Designing a nanobody against a transporter associated domain

How can a binder grip a surface where nonpolar patches, bare backbone and charged side chains lie close together? That is the chemical problem posed by this site on a transporter associated domain-containing protein from Mycobacteriaceae. Every effect on binding described here is a structure prediction model's presumably sensible guess, and neither structures nor outcomes have been measured.

Target sequence: LARISAITASPSSVEGTTGTGWRVSGLLRIDEVAAATGFRAPEGPYETIGGLVLREIGHIPAAGETVKLPALDPDGLLDPVLRWQARVIRMDGRRIDVLELTEIDAHAEAPGGRR

Starting nanobody: EVQLQASGGGLVQAGGSLRLSCAASRSIDRFALVGWYRQAPGKQRELVASISSEDKTYYPDSVKGRFAISRDNAENTVYLQMNSLKPEDTAVYYCNTIGWNFREFWGQGTQVTVSS

Here is the predicted structure of the unmutated complex.
Amino acid sequence: LARISAITASPSSVEGTTGTGWRVSGLLRIDEVAAATGFRAPEGPYETIGGLVLREIGHIPAAGETVKLPALDPDGLLDPVLRWQARVIRMDGRRIDVLELTEIDAHAEAPGGRR
Amino acid sequence: EVQLQASGGGLVQAGGSLRLSCAASRSIDRFALVGWYRQAPGKQRELVASISSEDKTYYPDSVKGRFAISRDNAENTVYLQMNSLKPEDTAVYYCNTIGWNFREFWGQGTQVTVSS
């Protein structure tokens, strides 16, 4: 069994993001994701990015669902803000297999009208 | 291994209420999600409520507004308050936990029967 451990940066098509998305295995550890993408999650009981997504979305998702993720302030002075988004790309049964992570552009957060 | 004990099922008339309990053998804040599912005869098991360690809740449209999930970490128990019950809510109800490593544990079912 090959765990997808690769992190692949790709252009994001999601309006309101910084234009770069990373496809990551849901099994990657939070520190591995941080090193590769710059996403820094708050401390918590989750060890993997998939676990953090489950915590934030509150249910077993379907492919295509999205959720905003809390991210630590780069300077560490402010409370976490919802500056990142995860999209579920693929499920393996009830586990999150592949996610797409994108950083949300602070100036371009669109209200409810995106597709 | 985690053991889950579901209870509180029974027979109730339409429009009535029941409260289900799911007691866990370990602290429930160790889990990413705790949920209630139901399965009617001949149908697939379906989610009816879930709650995360951050109290993020989710309900499908079929029960939203009628069911409420909650948890009591001190008692290691998750509850499902079911109000305005309908005959189509008749099913065996199961609780489930999903750990941070995606390991799942399922409880024994408790029968809920809603008479018209």

Residues are numbered sequentially along each chain, without antibody numbering conventions. The site centers on a target helix carrying L54, R55 and E56, the following loop from G58 to I60, and the nearby R94, R95 and I96. Every mutation is in the binder, and each trial is compared with the parent sequence, meaning the best design so far.

Problem: What happens with K to D at position 56, in CDR2, together with E to W at position 104, in CDR3?

Solution: The pair is strongly disfavored by the calculation, and no reliable pose emerges. In the parent, K56 forms a salt bridge with target E56, and E104 forms one with target R94. The mutations remove both charge matches and probably set acid against acid, but their separate costs are unknown.

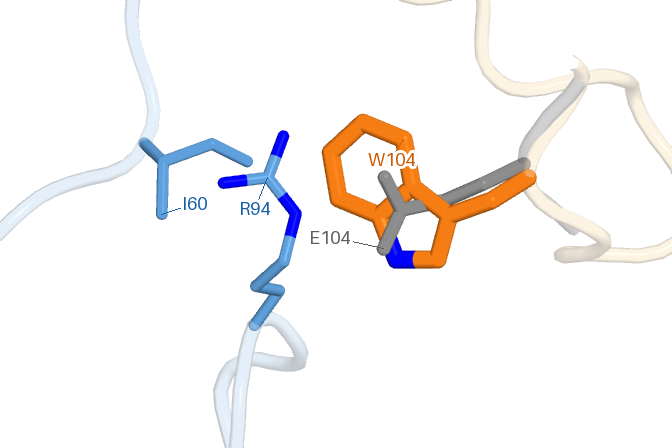
E to W at position 104 is overlaid on the parent's pose near target I60 and R94, with the old side chain gray, the new one orange and target residues blue. The close-ups each come from a single predicted structure, whose polar contacts are dashed; the text counts only contacts that most of the models share.

Problem: How does L to D at position 33, in CDR1, fare?

Solution: It comes out far behind in the prediction, without a trustworthy pose. Binder L33 rests against target G58, H59 and I60. Burying a charge on this largely nonpolar patch is likely to be costly.

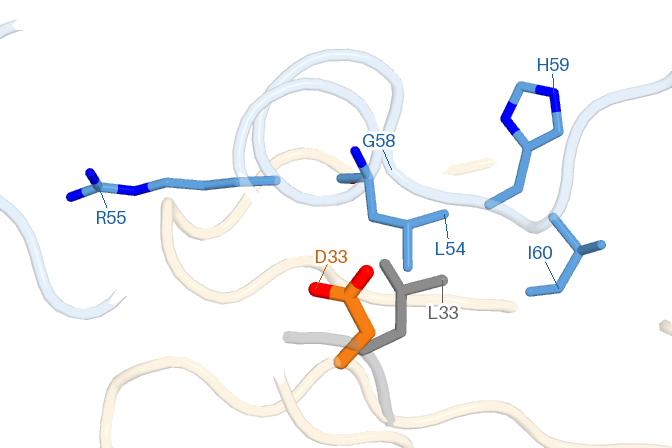
L to D at position 33 is overlaid on the parent's pose near target G58, H59 and I60.

Problem: What does E to I at position 54, in CDR2, do?

Solution: The modelled interaction gets much stronger, and this becomes the parent sequence. The glutamate formed a salt bridge with target R55, whereas isoleucine packs against both R55 and E56. Binder S53 loses its hydrogen bond to R55, and K56 its salt bridge. Charged side chains have nonpolar stems, and a good fit against these may outweigh exposed polar contacts.

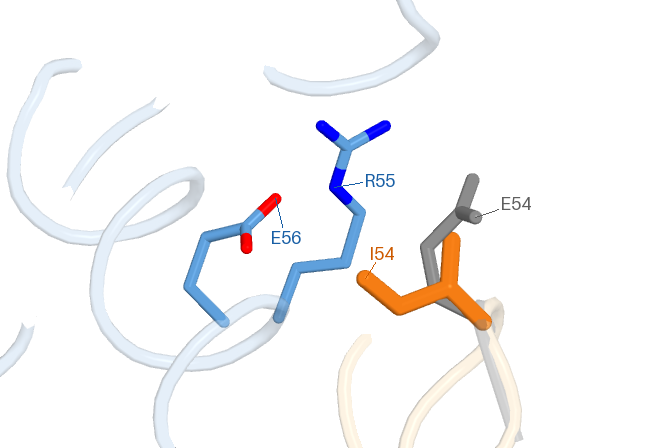
E to I at position 54 is shown with target R55 and E56.

Problem: What follows from L to T at position 33 plus S to R at position 53, in CDR2?

Solution: The predicted effect is strongly negative, and the model cannot place the binder with confidence. Threonine offers less nonpolar surface where leucine covered target L54 and G58 to I60. Arginine brings positive charge where serine only grazed target R55. Either could be responsible.

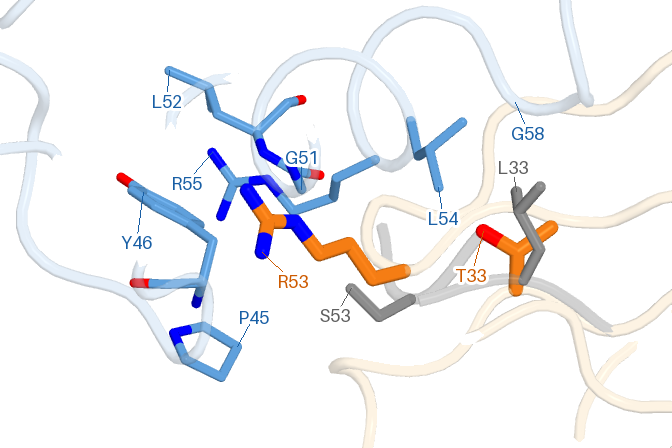
L to T at position 33 and S to R at position 53 are overlaid on the parent's pose near target L54, R55 and G58.

Problem: How does I to L at position 54 compare?

Solution: The modelled interaction gets weaker. Leucine keeps the packing on target R55 but loses that on E56, although binder K56 regains its salt bridge. Since the two side chains are isomers, the position of the branch probably matters.

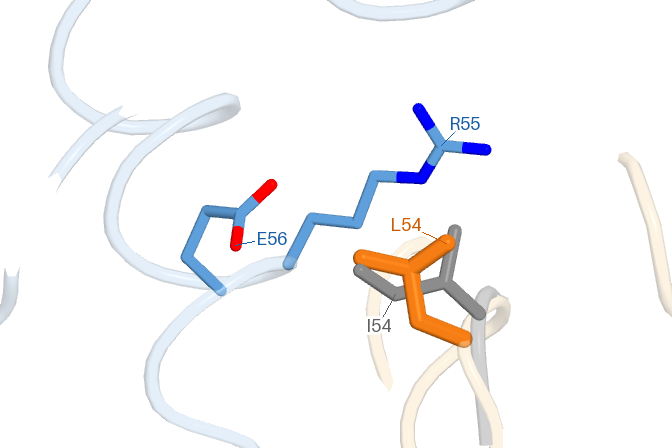
I to L at position 54 is shown with target R55 and E56.

Problem: And what of I to F at position 54?

Solution: This mutation falls far behind in the prediction. Phenylalanine also contacts target R55 without E56, and binder S52 loses its packing and backbone hydrogen bond with R55. The larger ring may disturb how CDR2 sits on the helix.

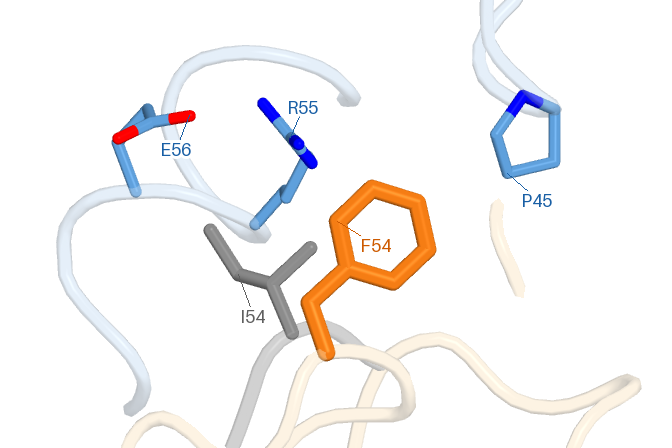
I to F at position 54 is shown with target P45, R55 and E56.

Problem: What comes of K to R at position 56 with Y to L at position 58, both in CDR2?

Solution: The calculation heavily disfavors the combination. Arginine forms a salt bridge with target E56, which lysine only brushed, and leucine contacts target H59 as tyrosine did. Binder I54 loses touch with E56. Losing the aromatic ring may hurt, but the contacts do not clearly explain so large a drop.

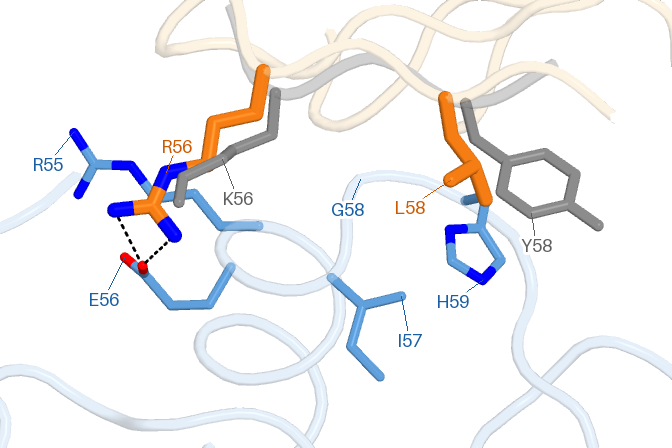
K to R at position 56 and Y to L at position 58 are shown with target E56, G58 and H59.

Problem: What about S to D at position 53 with K to R at position 56?

Solution: The predicted effect is positive, and both mutations enter the parent sequence. Aspartate turns a glancing contact with target R55 into a salt bridge. Arginine packs on target E56, pairs with its charge and hydrogen bonds to its backbone, while binder I54 again loses that contact. Matching both helix charges plausibly helps, though neither mutation can be credited alone.

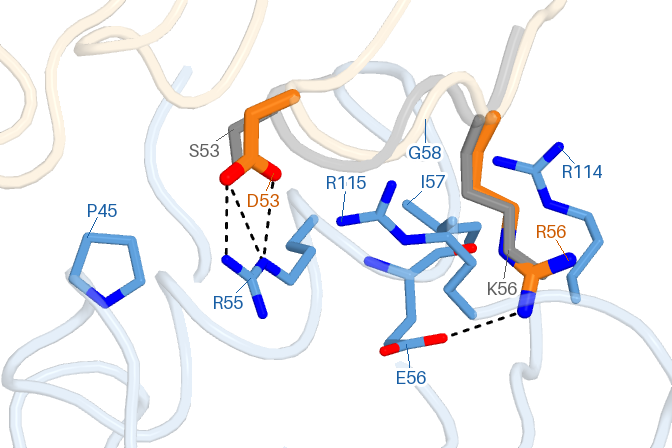
S to D at position 53 and K to R at position 56 are shown with target R55 and E56.

Problem: What is the effect of W to E at position 100, in CDR3?

Solution: The modelled interaction gets much weaker. Tryptophan spans target P45, Y46, G51 and R55. Glutamate still touches Y46, hydrogen bonds to E47 and T48, and forms a salt bridge with R55. These polar contacts apparently cannot replace the broad surface that the ring buries.

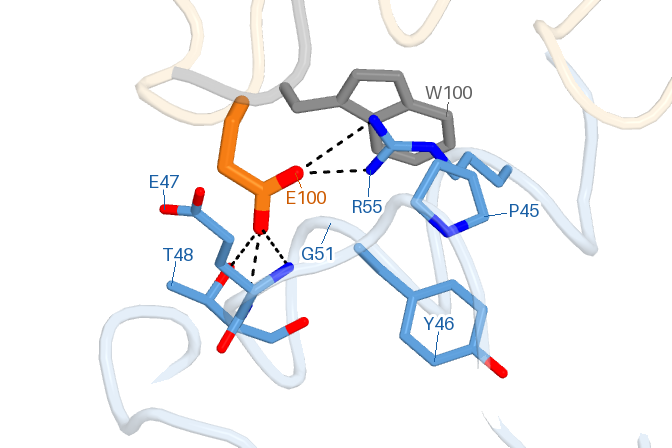
W to E at position 100 is shown with target P45, Y46, E47, T48 and R55.

Problem: How does S to N at position 50, in CDR2, turn out?

Solution: It comes out ahead in the prediction and is carried forward. Asparagine keeps serine's hydrogen bond to the backbone of target G58 but gives up packing on H59. Binder Y58 gains contact with G58, F102 reaches target I60, and the backbone of N101 hydrogen bonds to target R95. Binder S52 loses its hold on R55, and R56 its packing on E56. The benefit may come from this wider resettling.

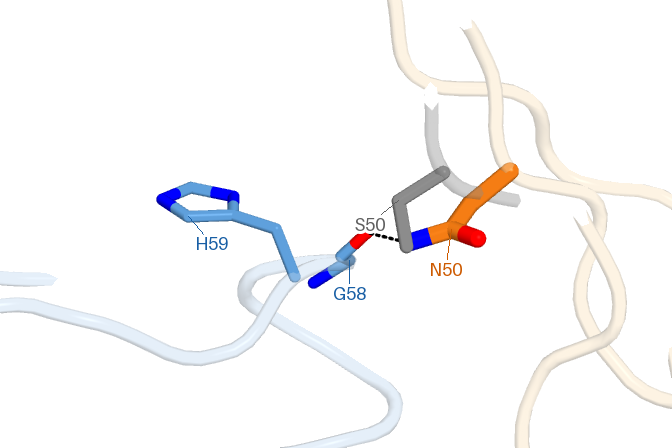
S to N at position 50 is shown with target G58 and H59.

Problem: Where does N to L at position 50 lead?

Solution: It is strongly disfavored by the calculation. Leucine touches target H59 but cannot hydrogen bond to G58, and the binder's I54, Y58 and N101 each lose a contact. That backbone site seems to need a polar partner, which serine and asparagine both supply.

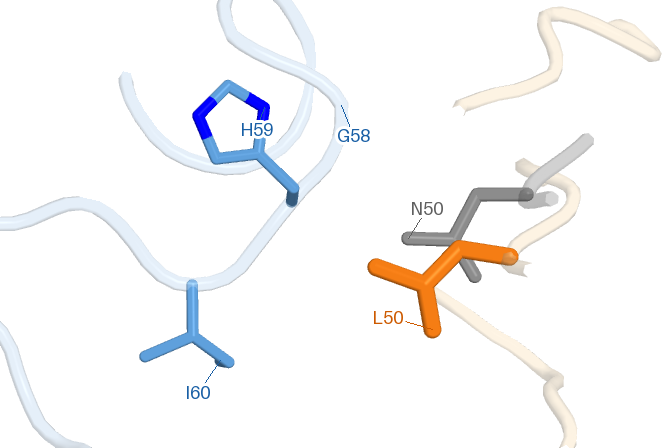
N to L at position 50 is shown with target G58, H59 and I60.

Problem: What does E to S at position 104 change?

Solution: The predicted effect is about neutral, and the parent stays. Serine hardly reaches target R94, so the glutamate's packing and salt bridge disappear. This ion pair appears to add little, perhaps because water competes for both partners.

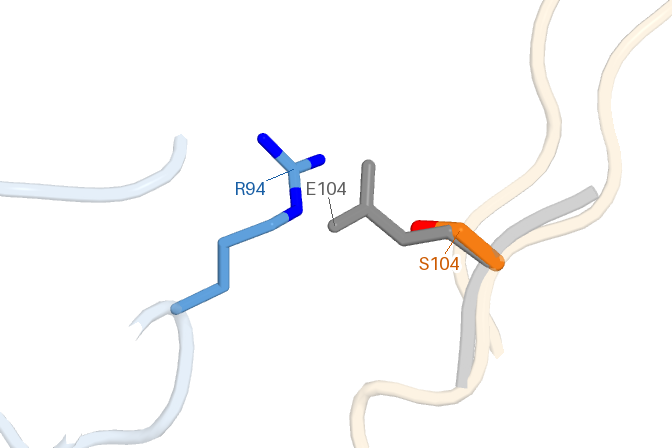
E to S at position 104 is shown with target R94.

Problem: What results from N to H at position 101, in CDR3?

Solution: The two designs come out roughly level in the prediction, so asparagine remains. The backbone hydrogen bond to target R95 gives way to packing and a hydrogen bond with target E47, apparently an even trade.

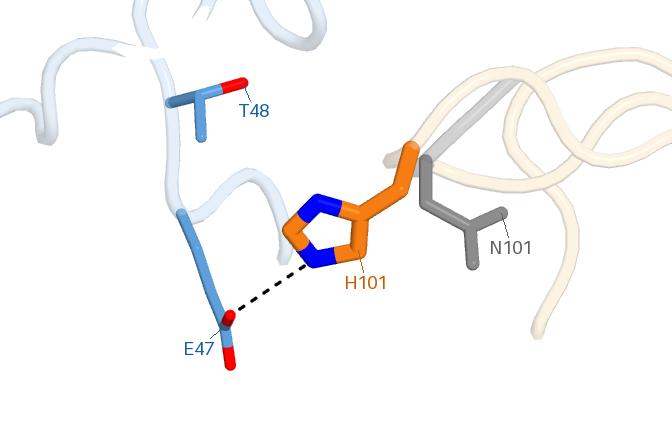
N to H at position 101 is shown with target E47 and T48.

Problem: How does L to I at position 33 perform?

Solution: The modelled interaction weakens. Both side chains contact target L54 and G58, but binder Y37 loses its hydrogen bond to R94, and Y58 leaves H59 for R55 and I57. Isoleucine's earlier branch may nudge the surrounding interface out of place.

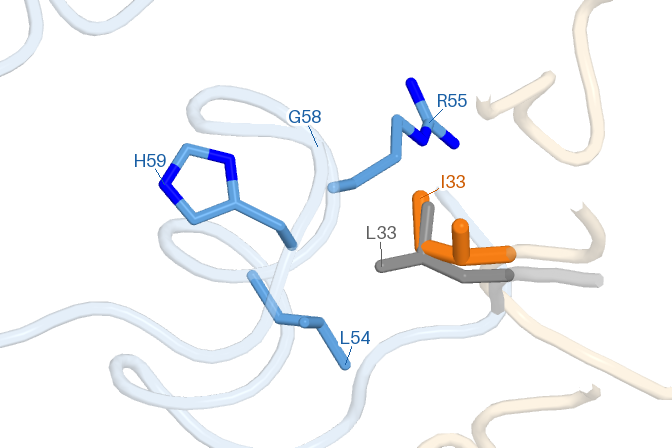
L to I at position 33 is shown with target L54, G58 and H59.

Problem: What happens with L to S at position 33?

Solution: The predicted effect is large and negative. Serine hydrogen bonds to the backbone of target G58 but loses contact with target L54. The pose shifts, costing binder Y37 its hydrogen bond to R94 and E104 its packing there. Serine is probably too small to fill leucine's space.

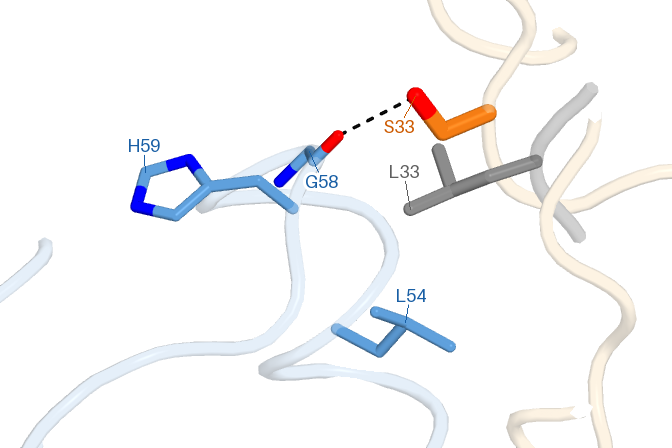
L to S at position 33 is shown with target L54, G58 and H59.

Problem: What does D to L at position 53 bring?

Solution: It lands far behind in the prediction, with no dependable pose. Leucine cannot make aspartate's salt bridge with target R55. Serine held a pose without that bridge, so added bulk or lost polarity probably contributes too.

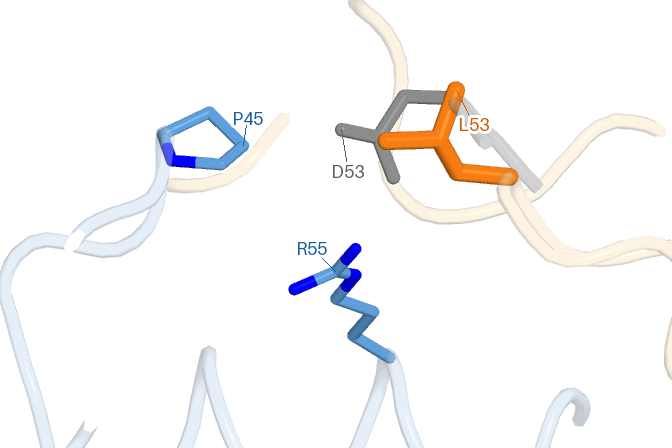
D to L at position 53 is overlaid on the parent's pose near target P45 and R55.

Problem: How does L to W at position 33 fare?

Solution: The calculation disfavors it by a wide margin. Tryptophan keeps the contacts with target L54 and G58 and adds a hydrogen bond to the backbone of L54. However, binder Y58 loses G58 and N101 loses R95, suggesting that the ring crowds the interface.

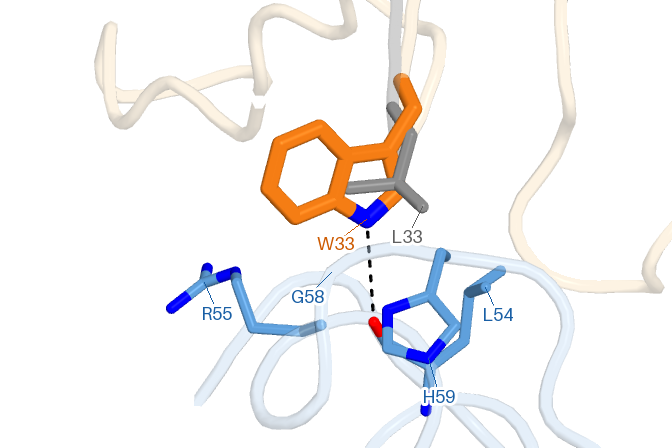
L to W at position 33 is shown with target L54, G58 and H59.

The best design carries S to N at position 50, S to D at position 53, E to I at position 54 and K to R at position 56. It comes out far ahead of the start in the prediction, with a confidently modelled interface.

Final nanobody: EVQLQASGGGLVQAGGSLRLSCAASRSIDRFALVGWYRQAPGKQRELVANISDIDRTYYPDSVKGRFAISRDNAENTVYLQMNSLKPEDTAVYYCNTIGWNFREFWGQGTQVTVSS

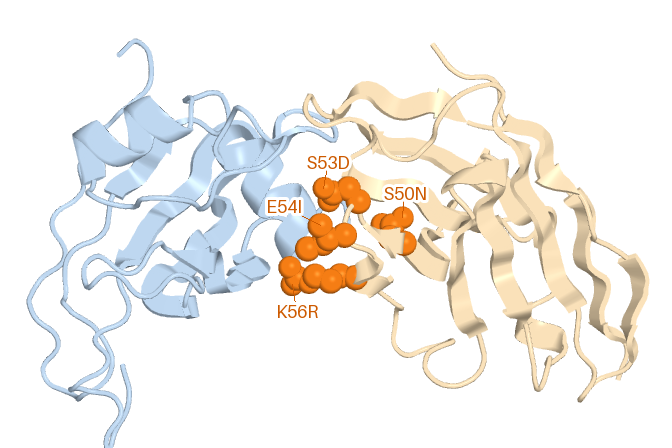
The final complex has the target in pale blue, the binder in pale orange and the side chains that differ from the start as orange spheres.

What does this target want from a binder? The predictions favor closely fitted nonpolar side chains: leucine at position 33 against target L54 and G58, isoleucine at position 54 against R55, and tryptophan at position 100 across P45, Y46, G51 and R55. The binder's Y37, I98 and F102 also make contact but are untested, and Y58 is changed only in a pair.

Among polar residues, the predictions favor asparagine at position 50 for the backbone of target G58, and aspartate at position 53 together with arginine at position 56, opposite target R55 and E56. Positions 101 and 104 look more forgiving. They disfavor changing the size or branching at positions 33 and 54, placing leucine at 50 or 53, and trading the ring at 100 for a charge. Here an extra hydrogen bond or salt bridge is seldom predicted to make up for a poorer fit.